# Fitting a nanobody to the loops and helix of CXCL10

The site on rhesus macaque C-X-C motif chemokine 10 (CXCL10) posed a mixed chemical problem. Its loops exposed nonpolar side chains beside polar backbone groups, while a neighbouring helix presented lysines. A nanobody had to cover the greasy surface without stranding charges or hydrogen-bonding groups. All structures and binding outcomes here were computed rather than measured.

Target sequence: IPLSRTVRCTCISISNQPVNPRSLEKLEIIPPSQFCPHVEIIATMKKKGEKRCLNPESKAIKNLLKAVSKERSKRSP

Starting nanobody: QVQLVESGGGMVQPGGSLRLSCAASGFDVNDGFMSWVRRAPGKGPEWVSYIIGDINLIDYADSVKGRFTISRDNAKNTLYLQMNSLKPEDTALYYCARTEYLSPGGYRVIWGQGTQVTVSS

In silico complex, binder last:
């Protein structure tokens, strides 16, 4: 399918590094858009505010996503 | 070889239902990221829904929440989109897509050929 002429995803590369949930400042799940045809999972780390783009196919990241999704359900606004 | 083949489109009256299928080969539909994207006449692509495989993490565009349901059948290696309460604005060419996250690296997207859905009186 032709997307817009210029693909503009936030993530350039994917980190393989494991993420300790206690080190995590926030986790963003950016849905696909007309500019980026896939989901982007972006972790902001507490130390230095470092950002990492995560592989949603990694077992460790899948477990992290499941845990974060459960917590969001409990925190209904 | 990785391939996606959509089917199940057609013409339907407003308020009707259709079930789209996306038959996958070369990979397991339960593993990783899959999505539905649609393109209406004269418009750019619009994301509809995604599923992250074995954790069953699912989300929908606001315009289809409550009307569309993404699912899969492991035995048939097929992704589905159940579309209920269809509206004329749902008229579009519907594609399924698989994103492979290349680590280290970027992304690779595999698209199907699309299946047409037309909703009109």
């Amino acid at each position: 399918i032709p997307l817009s002429r210029t693909v503009r995803c936030t993530c350039i590369s994917i980190s393989n590094q494991p993420v300790n949930p206690r080190s995590l400042e926030k986790l963003e799940i950016i849905p696909p858009s007309q500019f980026c045809p896939h989901v982007e999972i972006i972790a902001t780390m507490k130390k230095k505010g470092e950002k990492r783009c995560l592989n949603p196919e990694s077992k460790a990241i899948k477990n992290l996503l499941k845990a974060v999704s459960k917590e969001r359900s409990k925190r209904s606004p | 070889q990785v391939q996606l083949v959509e089917s199940g489109g057609g013409m339907v009256q407003p308020g009707g239902s259709l079930r789209l299928s996306c038959a996958a080969s070369g990979f397991d539909v339960n593993d990783g990221f899959m999505s539905w994207v649609r393109r209406a006449p004269g418009k750019g692509p619009e994301w509809v829904s995604y599923i992250i495989g074995d954790i069953n993490l699912i989300d929908y565009a606001d315009s289809v929440k409550g009307r569309f349901t993404i699912s899969r059948d492991n035995a048939k290696n097929t992704l589905y989109l159940q579309m209920n309460s269809l509206k004329p604005e749902d008229t579009a060419l519907y594609y399924c897509a698989r994103t492979e996250y290349l680590s280290p690296g970027g992304y690779r997207v595999i698209w199907g050929q699309g299946t047409q859905v037309t909703v009109s009186s």

Numbering ran sequentially along each chain, without an antibody scheme.

## The central loops and the ring side chains facing them

The first candidate was Y101->F + S103->G, in CDR3. Binder Y101 had touched target I14, H38, P56 and E57 and hydrogen-bonded to the V39 backbone, while S103 had bonded to target N16. The binder bearing both changes probably engaged the target less tightly than the start, by prediction, and was set aside. F101 kept the packing, but both hydrogen bonds disappeared, and either loss could have mattered.

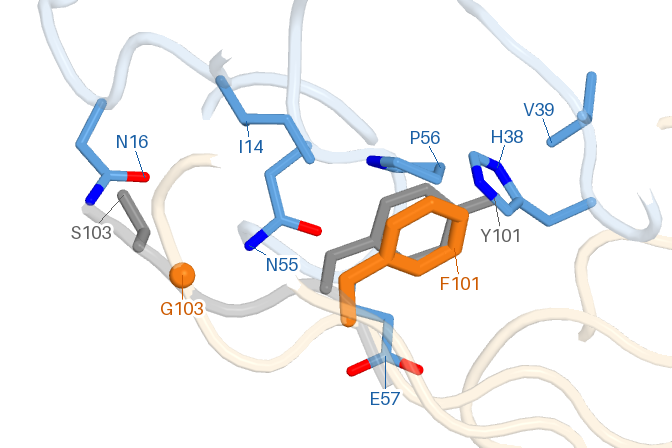
Y101->F + S103->G near target I14, N16 and V39, with old side chains gray, new ones orange and target residues blue. Dashes in these pictures mark polar contacts in a single prediction; a bond that most other predictions lack is treated as absent in the text.

Next came F33->M in CDR1, replacing a ring that lay against target H38 and V39. What it did, basically, was leave predicted binding about as it was, so F33 stayed. Methionine touched only V39, suggesting that the ring was dispensable.

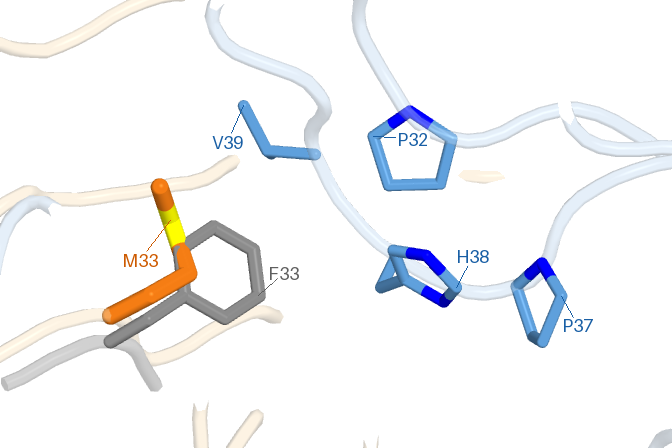
F33->M beside target H38 and V39.

D31->T + F33->E replaced the same ring along with an aspartate paired with target K62. Judged against the best design so far, the pair conferred improved predicted binding and was carried forward. T31 made no lasting contact, whereas E33 packed against target H38 and V39 and hydrogen-bonded to the V39 backbone. That bond plausibly helped, although neither change was tested alone.

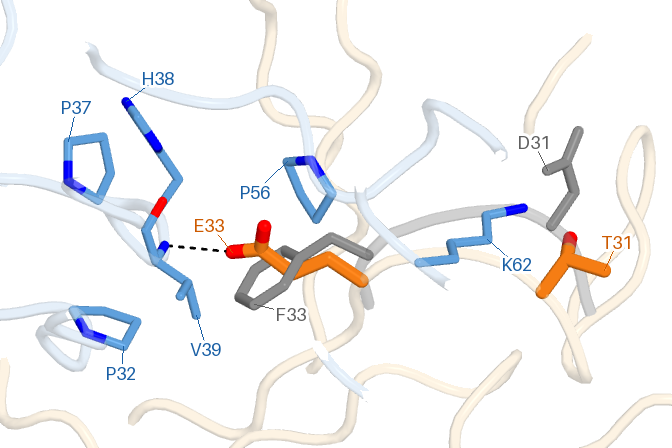
D31->T + F33->E with target H38, V39 and K62.

Y101->I removed a tyrosine that now touched target I14, N55, P56 and E57 and bonded to H38 and the V39 backbone. This variant bound worse in the model and was dropped. Isoleucine reached only I14 and N55, presumably being too short to span the patch, and had no hydroxyl for bonding.

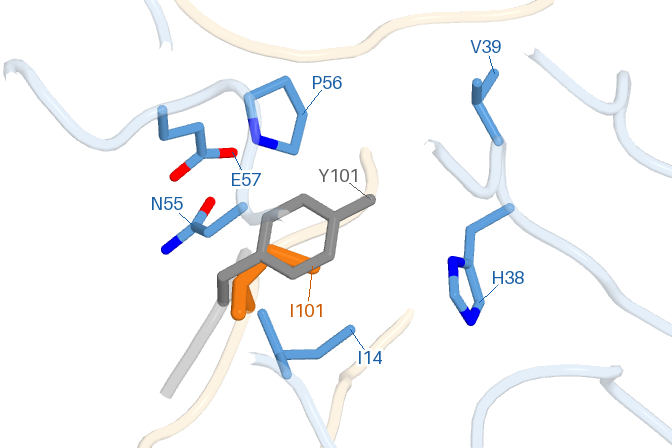
Y101->I among target I14, H38, V39 and N55.

## The helix and the patch around target C11

I52->L altered a CDR2 residue that grazed target I41 and P56. The verdict was improved predicted binding, and leucine was kept. It only brushed target V39, P56 and L65, so the contacts did not explain the gain. Moving the branch point away from the backbone may have eased the fit.

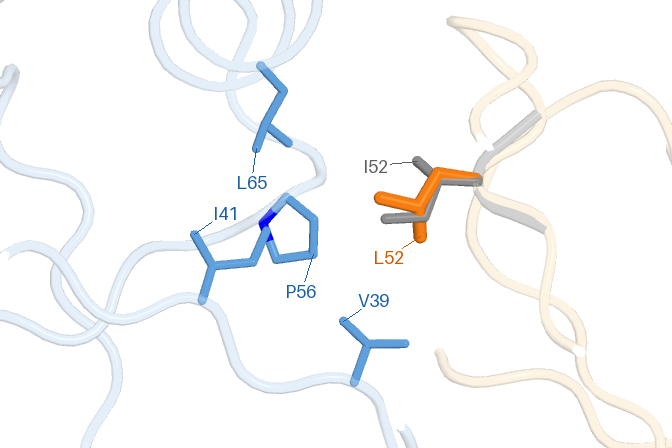
I52->L near target V39, I41, P56 and L65.

D54->E lengthened a CDR2 side chain that rested against target K62 in a salt bridge. The binder bearing it was predicted to engage far less tightly than the best design so far, and was discarded. The bridge survived, but the nanobody shifted and its E33 lost the bond to target V39. In this setting, accommodating an extra methylene apparently disturbed contacts elsewhere.

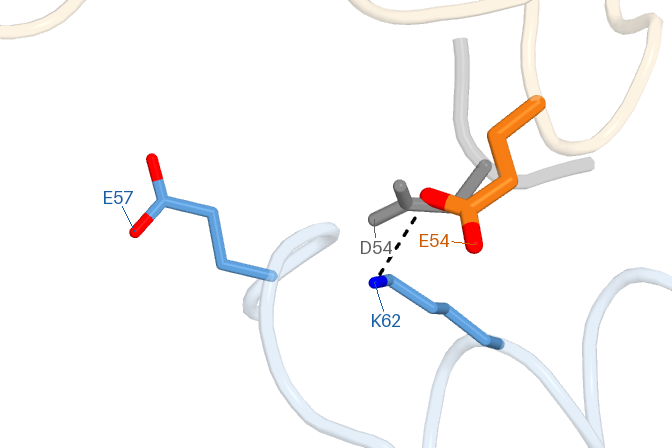
D54->E beside target E57 and K62.

D54->E + Y107->R + R108->E combined that change with two in CDR3, where Y107 had leaned on target H38 and R108 had no stable partner. What the trio did was reduce predicted binding greatly, and it was not kept. E54 still paired with target K62, and R107 touched target C11, I14 and H38, bonding to the C11 backbone. E108 found no partner, and binder Y101 lost its bond to target H38. Either new glutamate might have outweighed the arginine's added contacts.

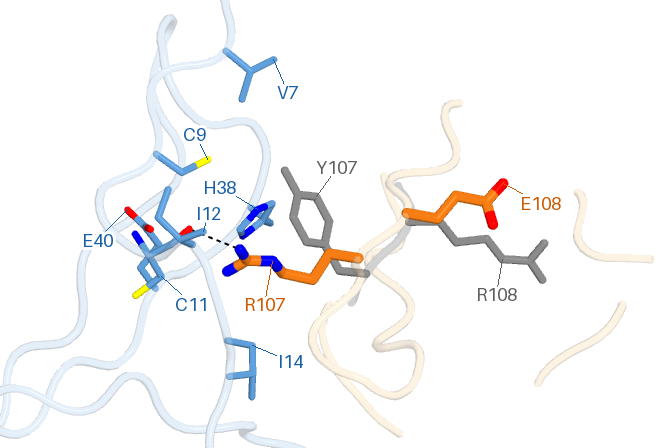
Y107->R + R108->E near target C11, I14 and H38.

D54->E + I55->G + Y107->R again changed the partners of target K62 and H38, and also removed a side chain lying on target K62 and L65. The variant was computed to bind worse and was rejected. R107 bonded to the target's C11 backbone and formed a salt bridge with its E40. However, G55 made no steady contact, E54 switched to target K66, and binder Y101 lost both hydrogen bonds. Uncovering the helix was one plausible cost.

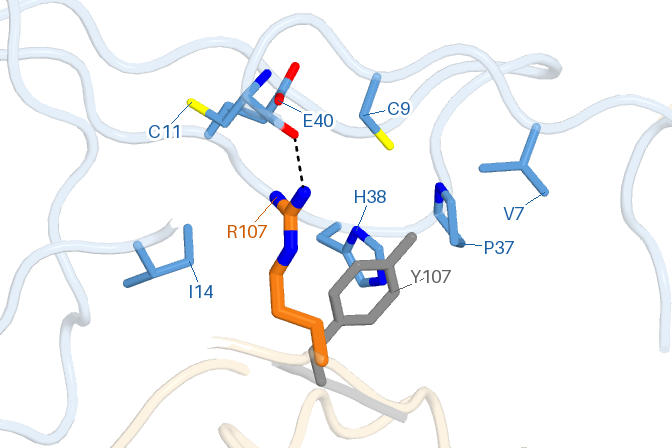
Y107->R with target C11, I14, H38 and E40.

D54->E + P104->S + Y107->R changed those partners of target K62 and H38 together with a CDR3 proline that had no regular contact. Judged against the best design so far, it conferred slightly improved predicted binding, and all three changes were carried forward. E54 bridged to target K62, while R107 bonded to the target's C11 backbone, lay against I14 and H38, and paired with E40. Binder Y101 lost its hydrogen bonds, but R98 gained a bridge to target E57 and T99 a bond to target H38. S104 had no steady contact, though replacing proline may have relaxed the loop. No single change could take the credit.

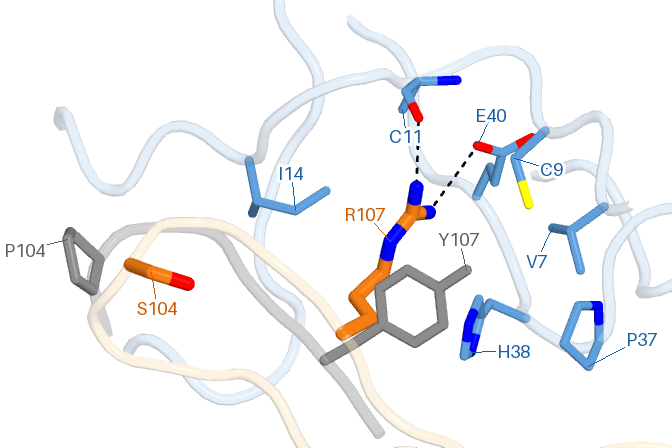
P104->S + Y107->R near target C11, I14, H38 and E40.

## CDR3 against target P37 and H38

T99->N replaced the threonine that touched and hydrogen-bonded to target H38. The variant bound far worse by prediction, so threonine stayed. N99 kept both interactions and added a bond to the target's P37 backbone. Elsewhere, binder R98 lost its bridge to target E57, and G105 its backbone bond to target I14. The local gain seemingly came at the expense of the loop's placement.

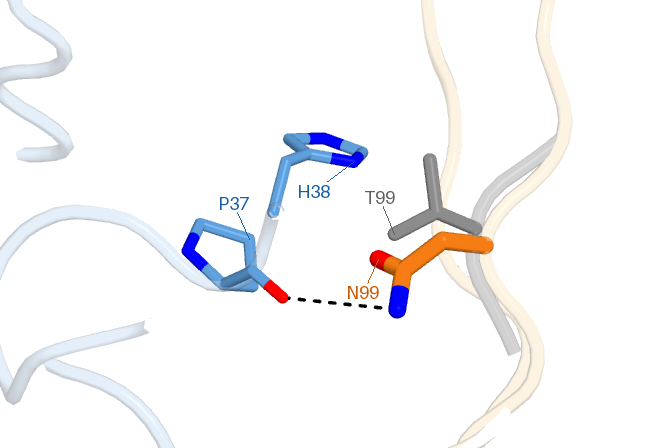
T99->N beside target P37 and H38.

V109->S exchanged a valine resting on target P37 for a smaller, polar residue. The verdict was essentially unchanged predicted binding, and valine was retained. Serine only skimmed target P37 and H38, while binder R39 gained bonds to the backbone of target I1 and P2. The valine contact was perhaps minor, or its loss was offset.

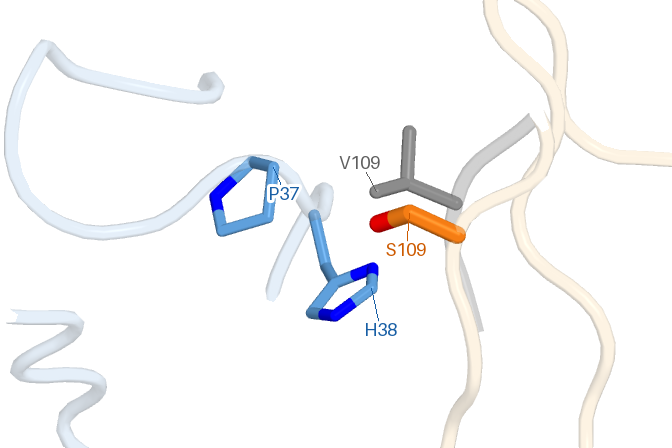
V109->S beside target P37 and H38.

## The helix face and its neighbouring loops

I55->T altered the residue lying across target K62, L65 and K66. The binder bearing it was predicted to engage about as tightly as the best design so far, which stayed in place. Threonine touched the same three residues, suggesting that a smaller beta-branched side chain sufficed.

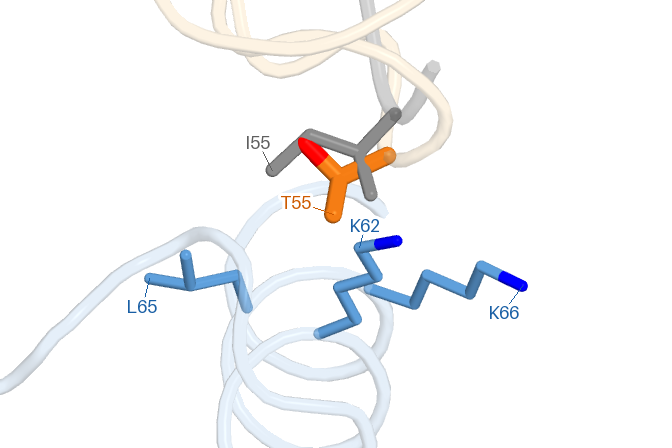
I55->T against target K62, L65 and K66.

I55->Q + L57->E + G105->I changed that helix contact, a leucine grazing target I29, L65 and S69, and the glycine whose backbone bonded to target I14. What this did was sharply reduce predicted binding, and the candidate was dropped. The model gave no reliable arrangement of the complex, so contacts could not explain the result. Polar groups near the nonpolar patch or crowding in CDR3 were possible causes.

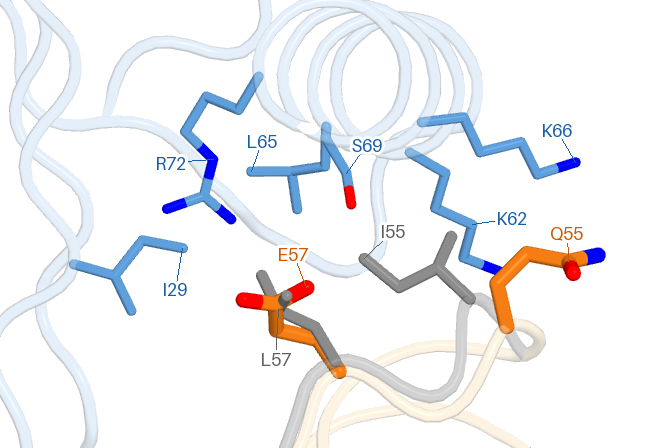
I55->Q + L57->E near target I29, K62, L65, K66 and S69.

E33->D + T99->P changed the side chains bonded to the target's V39 backbone and H38, respectively. Judged against the best design so far, the pair conferred diminished predicted binding and was not adopted. D33 lost its bond and sat near the like charge of target E57, while P99 touched target H38 without bonding. Binder E54 also lost its bridge to target K62. Repulsion and missing bonds both likely contributed, but the changes were not separated.

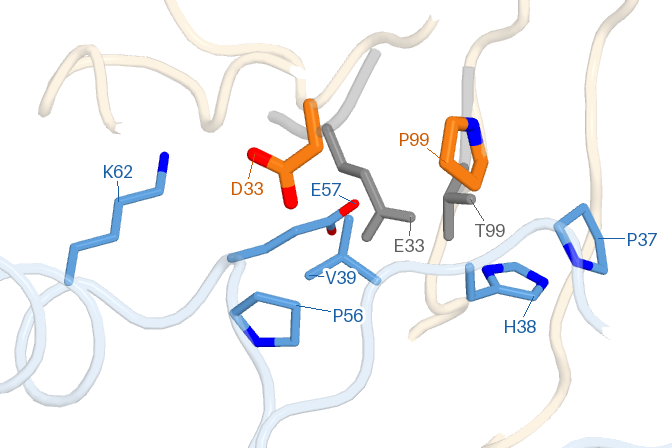
E33->D + T99->P with target H38, V39 and E57.

## The whole interface

The best design overall carried D31->T + F33->E + I52->L + D54->E + P104->S + Y107->R. It was predicted to bind far better than the start, with moderate confidence in the modelled interface.

Final nanobody: QVQLVESGGGMVQPGGSLRLSCAASGFDVNTGEMSWVRRAPGKGPEWVSYILGEINLIDYADSVKGRFTISRDNAKNTLYLQMNSLKPEDTALYYCARTEYLSSGGRRVIWGQGTQVTVSS

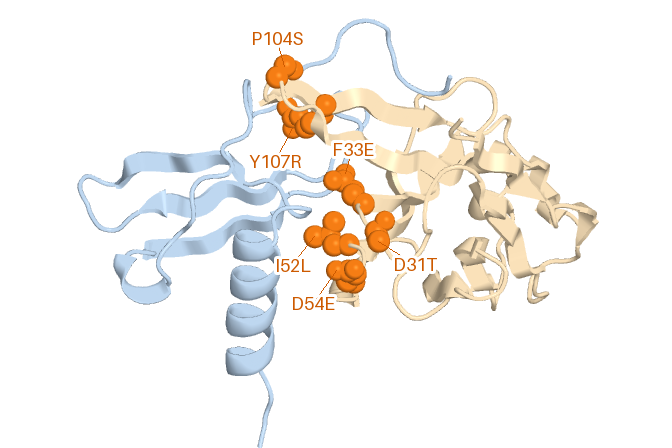
The final complex, with the target pale blue, the binder pale orange and side chains differing from the start as orange spheres.

The predictions favored a binder that combined packing with hydrogen bonds to the target's backbone: glutamate at 33 reaching V39, glycine at 105 meeting I14, and arginine at 107 reaching C11 while pairing with E40. They also favored the binder's threonine at 99, tyrosine at 101 and leucine at 52, with isoleucine or threonine at 55 against the helix. Framework P45, W47 and W111 covered nonpolar target loops but were never varied, while position 109 tolerated serine.

The changes to avoid, by prediction, were asparagine at 99, isoleucine at 101, and the combinations that stripped position 55 or shortened the acid at 33. An acid at 54 paired with target K62, but glutamate was favored there only alongside the binder's S104 and R107.